# Editing a minibinder against a Dechloromonas phasin domain protein

The target was a phasin domain-containing protein from Dechloromonas, possibly a single domain of it. Its binding site was an extended, mostly helical surface with polar side chains scattered among nonpolar ones. The starting design was a 91-residue minibinder with two helices along this surface.

Target sequence: MKFIFETVAETQKTSLAAALDFTDSVLLVVERLTQLNIEVSRAAFEQSSEMTLLCLNGCLAEGNAFAWHTGTVSGVERFSRYCQAISEMAQAAKQ

Starting design: MKEEIIKLLKEQIKQLERLLRSILSGFESNKNILMGTIEEKHKSGEIDDEEYEERTENLKDIAKFMIKGHRGLIKAMIKVVEKVIKELEES

Predicted structure:
């Protein structure tokens, strides 16, 4: 009888710890997705600002070179990181 | 937990759609302001007809290219999230 109560209590503590760790993993992925959304916004703002500077300085004749120069973090790299974060969230959902 | 994650993924799609609209609106607005600047220089005689046409064409091409790039990226992100939601709902 006493042994059974101790086993149930230990199982409940283990189950609560696993549930908390799982929740923390999901929150970390949500934080990562939020950061990636901010990075996309910053890149768009920087490209818009570069358009303005080129217009003011009269350098728009080199327009296609400008569009390729502004990619500090490529869209491919950003998309790949996004897919990884989504995949991790999907794996968390399946557990 | 699965239902909660699906809810978070649906919220992420809504955030991406709002982000896309904001980005596209920002580029269109900036392009229009810069077109106005080029037009003022043309009217004042600072740039001739040939330079005016070249600058306006280049500005339109740059804006179109940047808009297309951001739209493509964000729509691809949305499609990945939609696919994962569908798989979770079917499992």

All structures and binding effects described here came from computation, and none was measured. Each mutant was made from, and compared with, the best design so far, called the parent sequence. Edits always refer to binder residues.

## Q15T, R55K, L59E and M66R

Binder M66 lay against target Q47 and M51. The other three made only glancing contacts: Q15 with target N37, R55 with C55, G58 and L60, and L59 with M51 and L60. The calculation strongly disfavored this mutant and could not place it reliably. New charges beside the nonpolar target M51 may have been costly, although no edit was tested alone.

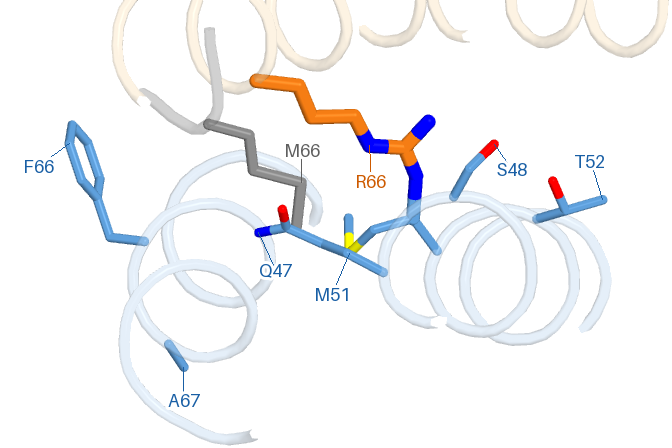
M66R near target Q47, M51 and T52, with the old side chain gray, the new one orange and target residues blue. Throughout, dashed lines are the polar contacts of just the one model drawn; the description keeps to bonds found in a majority of the models.

## L8Y

In the first helix, binder L8 only grazed target V26 and V30. With tyrosine there, predicted affinity rose sharply. Y8 packed against target F22, V30, L33 and M89, suggesting that the larger ring filled a hydrophobic space that leucine had left open. This mutant became the parent sequence.

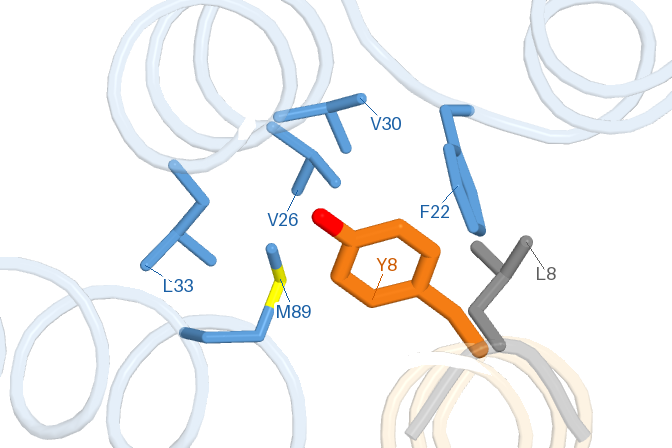
L8Y among target F22, V26, V30, L33 and M89.

## I23N, I38V, V80L and V84Y

All four original side chains made nonpolar contacts: binder I23 with target A44, I38 with C55, V80 with F79, C83 and I86, and V84 with I86 and A90. Predicted affinity fell steeply, and no dependable complex emerged. Crowding at positions 80 and 84, or burial of a polar amide at 23, could have been responsible.

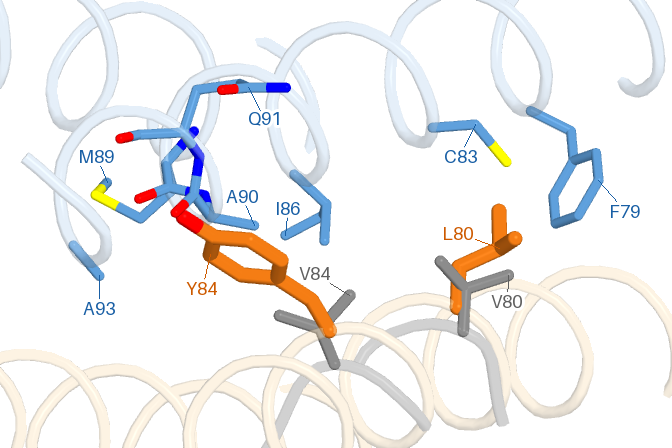
V80L and V84Y overlaid on the parent pose, near target F79, C83, I86 and A90.

## Y8R and V81M

Binder Y8 sat among target F22, V30, L33 and M89, while V81 touched target I86. The pair was heavily disfavored by the calculation, which left the binder's position uncertain. Arginine would have brought a charge into a hydrophobic cluster, a plausible penalty that could not be separated from the effect of V81M.

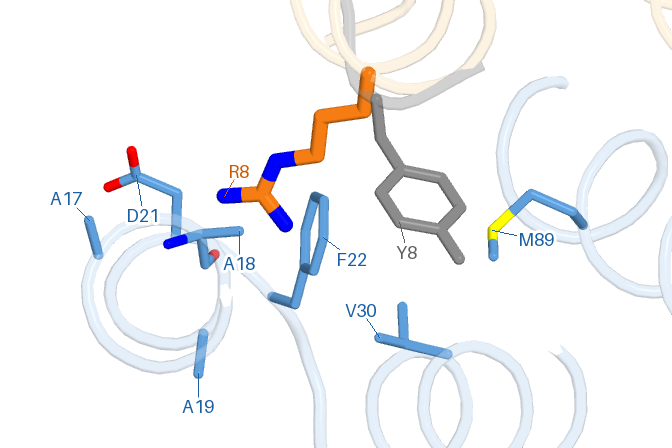
Y8R overlaid on the parent pose, near target F22, V30 and M89.

## E4V, L19I, N30L and V81T

Binder E4 touched target F22 and lay near the like charge of D21. L19 packed on target V40 and S41, and V81 on I86. N30 hydrogen-bonded to target S48 and T52 and rested on M51. The calculation favored the combination, and all four edits were carried forward.

V4 had no persistent contact, I19 met target N37, L30 packed on S48 and M51, and T81 formed a hydrogen bond to Y82. Relief of charge repulsion, nonpolar packing and the new bond may each have contributed. The hydrogen bonds of binder N30 were evidently dispensable in this combination.

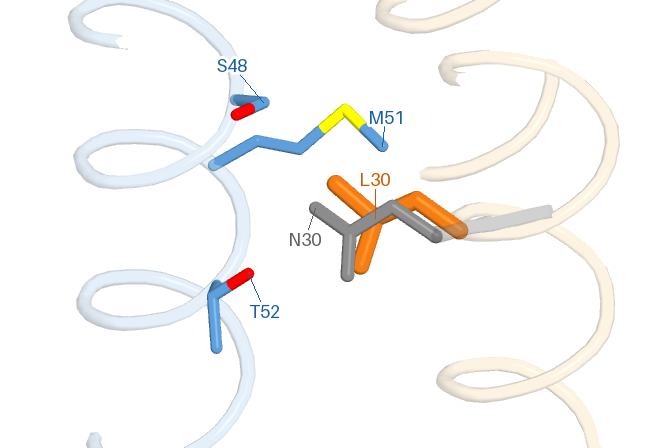
N30L beside target S48, M51 and T52.

## I5F, H70W, M77L and V84W

Binder I5 contacted target M89, A92 and A93, and H70 touched A44 and hydrogen-bonded to Q47. M77 reached target V40, F79 and Y82, while V84 met I86 and A90. A large fall in predicted affinity followed, with no trustworthy binding geometry. Three bulkier aromatic side chains may have been more than these occupied sites could accommodate.

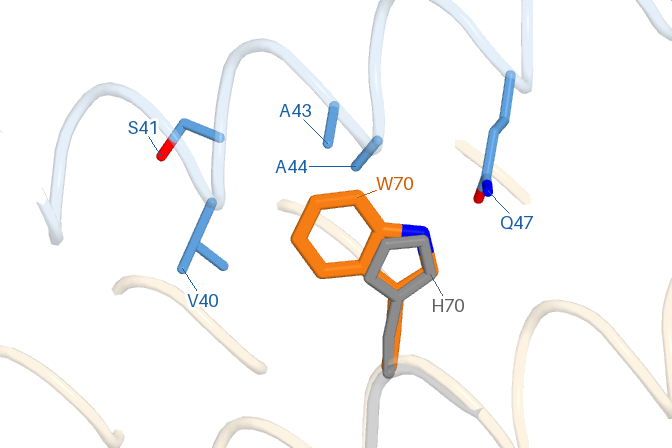
H70W overlaid on the parent pose, near target V40, A44 and Q47.

## D61K

Binder D61, in the second helix, had no lasting contact with the target. Reversing its charge left predicted affinity essentially unchanged. K61 found no steady partner either, as might be expected outside the interface, and the parent sequence was retained.

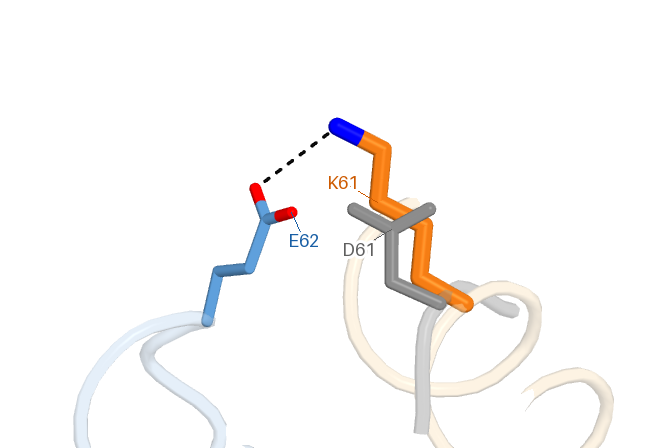
D61K with target E62.

## Y8R and F65K

Binder Y8 packed on target V30, L33 and M89, and F65 leaned on target W68. This mutant was strongly disfavored, and the calculation settled on no reliable arrangement. Both edits put a positive charge where an aromatic ring had covered nonpolar surface. Arginine at position 8 had now appeared in two heavily disfavored mutants, though never alone.

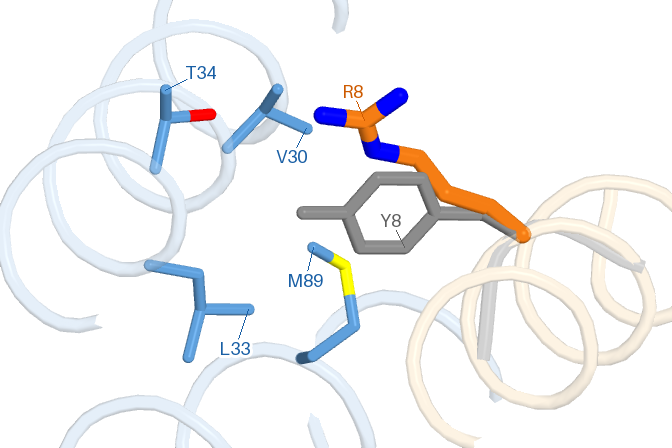
Y8R overlaid on the parent pose, near target V30, L33 and M89.

## I38M, L59D, I62L and A63V

Binder I38 touched target C55. L59 and, faintly, A63 touched target M51, while I62 contacted M51, L60, N64 and W68. Predicted affinity dropped far below that of the parent sequence, and the docking was uncertain. Like the earlier L59E, L59D put an acid near target M51, but the reshaped neighboring side chains may also have mattered.

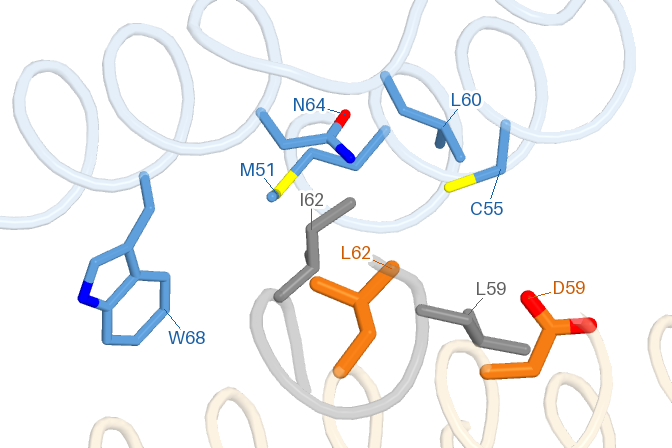
I62L and L59D near target M51, C55, L60 and W68.

## F65Y

The ring of binder F65 rested on target W68. Adding a hydroxyl was neither favored nor disfavored by the calculation. Y65 only brushed W68, so snug packing there seemed to matter little. The edit was not kept.

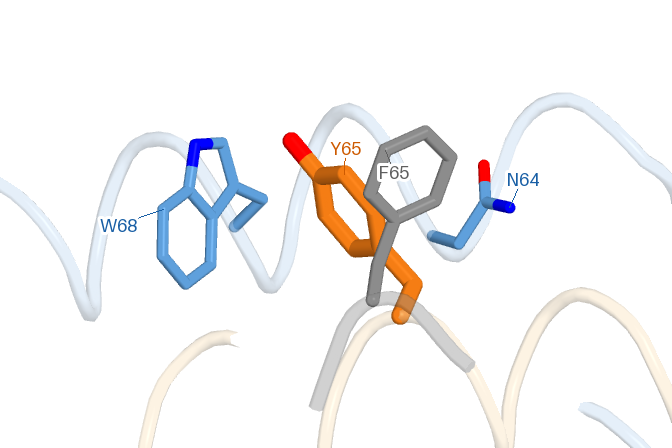
F65Y beside target N64 and W68.

## M66L and H70N

Binder M66 packed on target Q47 and W68, while H70 touched A44 and hydrogen-bonded to Q47. Predicted affinity rose, making this mutant the parent sequence. L66 still packed on target Q47, and N70 preserved the hydrogen bond.

Nearby, binder L59 gained contact with target L60, and I62 with G63, although Q12 and L16 lost packing on target Y82, and F27 on M51. The more compact side chains may have let the second helix settle differently, but their separate contributions were unknown.

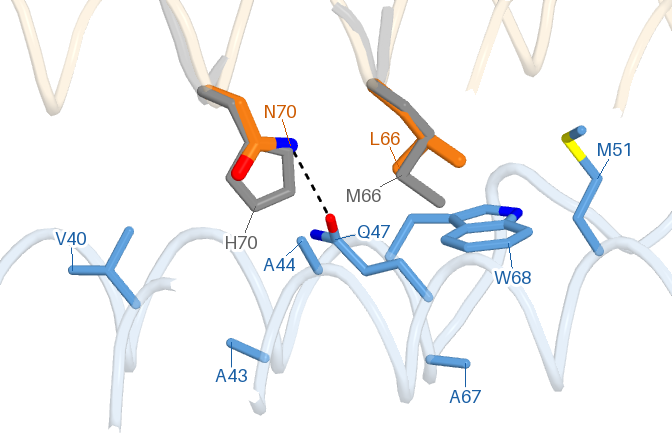
M66L and H70N near target A44, Q47, M51 and W68.

## T81V

Binder T81 hydrogen-bonded to target Y82. Restoring the original valine was disfavored by the calculation. V81 packed on target I86 instead, and binder Q12 and L16 regained packing on Y82, while I62 lost target L60 and G63. Because threonine and valine are similar in shape, the comparison pointed to the value of the hydroxyl. T81 stayed.

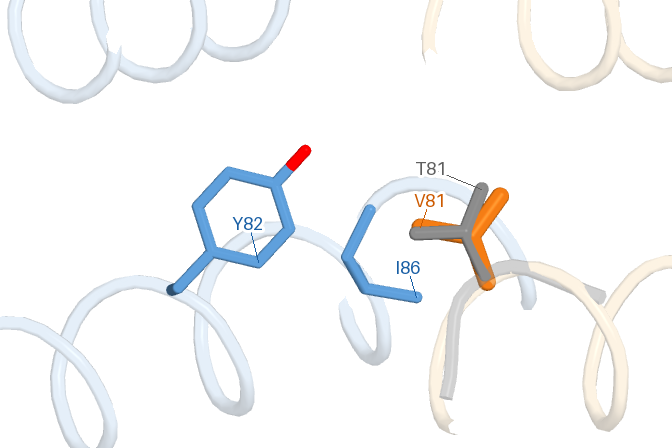
T81V beside target Y82 and I86.

## N58I

Binder N58 lay against target L60. On replacement with isoleucine, predicted affinity fell sharply. I58 still packed on L60, and the only loss was the contact of binder I62 with target G63, which hardly explained so large an effect. A nonpolar neighbor was thus no guarantee that a more hydrophobic side chain would be favored.

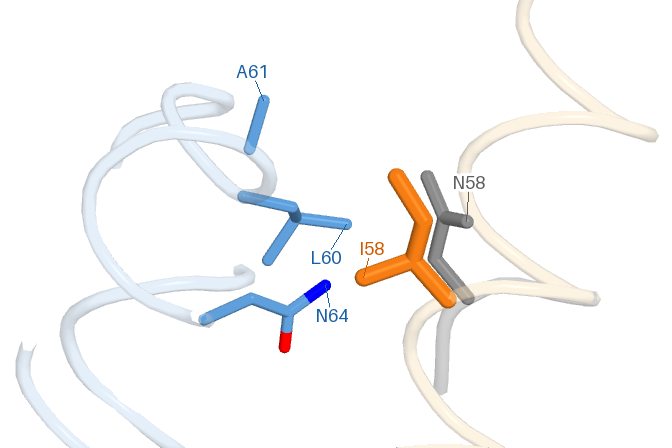
N58I near target L60, A61 and N64.

## N70L and T81W

Binder N70 and T81 formed hydrogen bonds to target Q47 and Y82, respectively. The calculation strongly disfavored the double mutant and gave no credible placement for it. Leucine has no polar side-chain group and tryptophan is far larger than threonine, so both bonds were probably sacrificed, perhaps with added crowding.

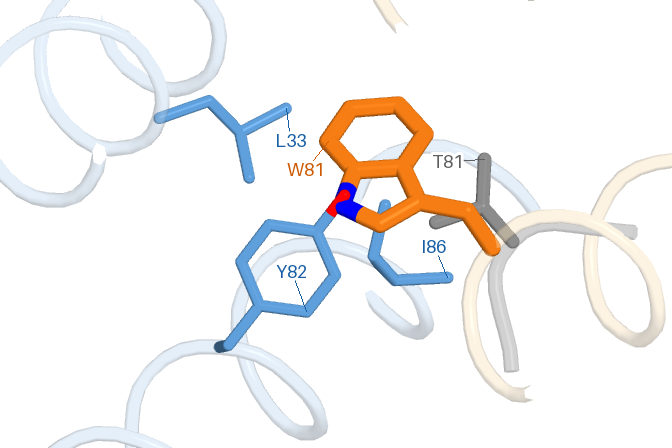
T81W overlaid on the parent pose, near target L33, Y82 and I86.

## Y8I, I19M, I62V and T81V

Binder Y8 contacted target V30, L33 and M89, and I19 touched N37. I62 packed on target M51, L60 and G63, and T81 bonded to Y82. Together the edits brought a large fall in predicted affinity.

I8 merely skimmed target V26 and V30, much as leucine had. M19 added target V40, V62 lay on M51 and W68, and V81 packed on Y82 and I86 without the hydrogen bond. Loss of the ring and the hydroxyl fitted the earlier single edits at positions 8 and 81, though the other two edits may have contributed.

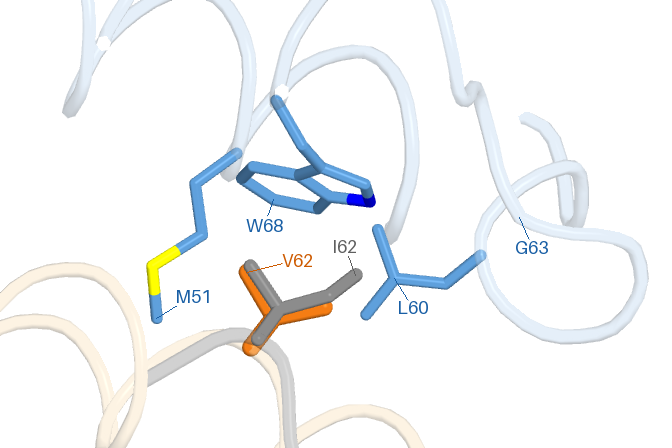
I62V among target M51, L60, G63 and W68.

## I5F

Binder I5 packed on target M89, A92 and A93. Phenylalanine at this position was disfavored by the calculation. F5 kept all three partners and added target V26, but the distant binder V80 lost contact with target I86. The ring may have shifted the binder at the expense of its fit elsewhere.

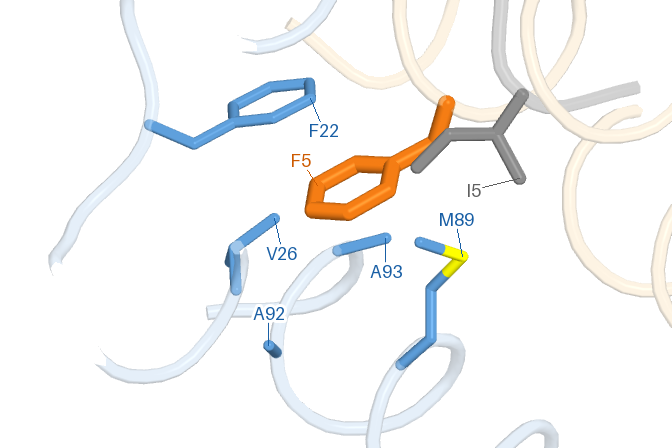
I5F near target V26, M89, A92 and A93.

## L30Y and L34D

Binder L30 covered target S48 and M51, and L34 covered M51, T52 and C55. Predicted affinity fell substantially. Y30 retained only target S48 and D34 only T52. Binder L66 gained target M51, but I38 lost C55, L59 lost L60 and I62 lost G63. A bulky ring and a carboxylate together appeared to loosen this largely nonpolar end of the interface.

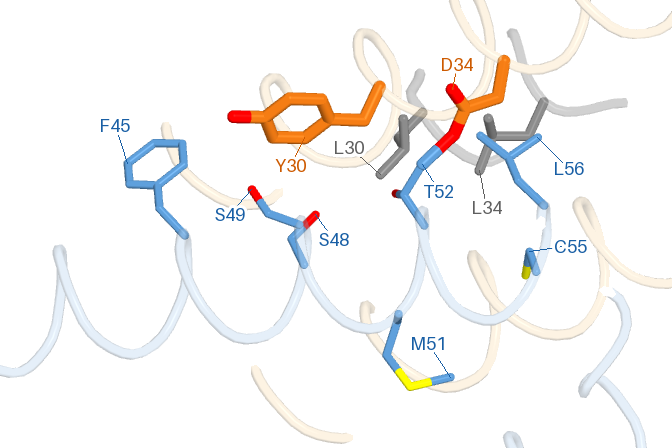
L30Y and L34D near target S48, M51, T52 and C55.

## M77L

Binder M77 spanned target V40, F79 and Y82. Although chemically conservative, the edit was strongly disfavored by the calculation. L77 kept target F79 and Y82 but no longer reached V40, and binder M1 lost target F22. Methionine's longer, unbranched side chain probably bridged a gap that leucine could not.

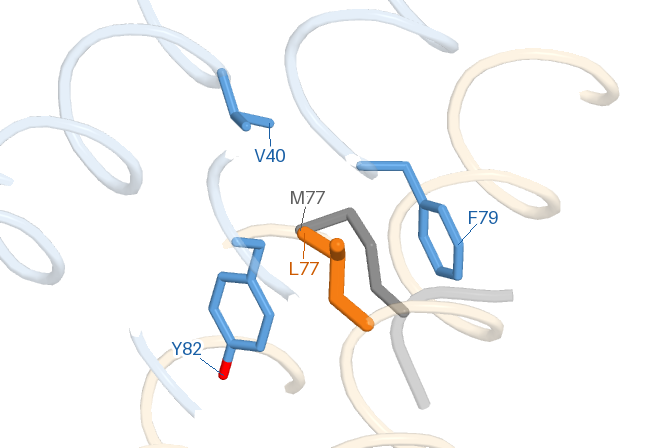
M77L among target V40, F79 and Y82.

## The final design and the preferences of the target

The best design overall was the mutant that added M66L and H70N to the earlier L8Y, E4V, L19I, N30L and V81T. The calculation favored it by a wide margin over the starting design and modelled its interface with confidence.

Final design: MKEVIIKYLKEQIKQLERILRSILSGFESLKNILMGTIEEKHKSGEIDDEEYEERTENLKDIAKFLIKGNRGLIKAMIKVTEKVIKELEES

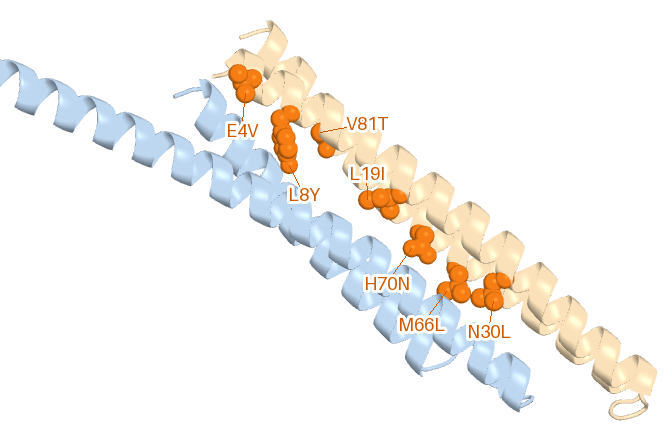
The final complex, with the target pale blue, the binder pale orange and side chains that differ from the start as orange spheres.

The predictions favored an extended nonpolar face with closely fitted side chains. Single edits supported tyrosine at binder position 8, against target V30, L33 and M89, and methionine at 77, reaching V40, F79 and Y82. They also favored isoleucine over phenylalanine at 5, and asparagine over isoleucine at 58. With less direct evidence, aliphatic residues suited binder positions 30, 34, 59 and 62 around target M51, and valines suited 80 and 84 beside target I86.

Among the polar contacts, the predictions favored a small hydroxyl-bearing side chain at binder position 81, bonded to target Y82. The final model also had binder N70 bonded to target Q47, and Q12 to N37 and Y82. Binder position 61 tolerated a charge reversal, and 65 accepted either phenylalanine or tyrosine.

The predictions argued against shortening the reach of binder positions 8 and 77 or removing the hydroxyl at 81. Charges near target M51 or at binder position 8, and large rings at binder positions 70, 81 and 84, also seemed best avoided, although these appeared only in mutants with several edits.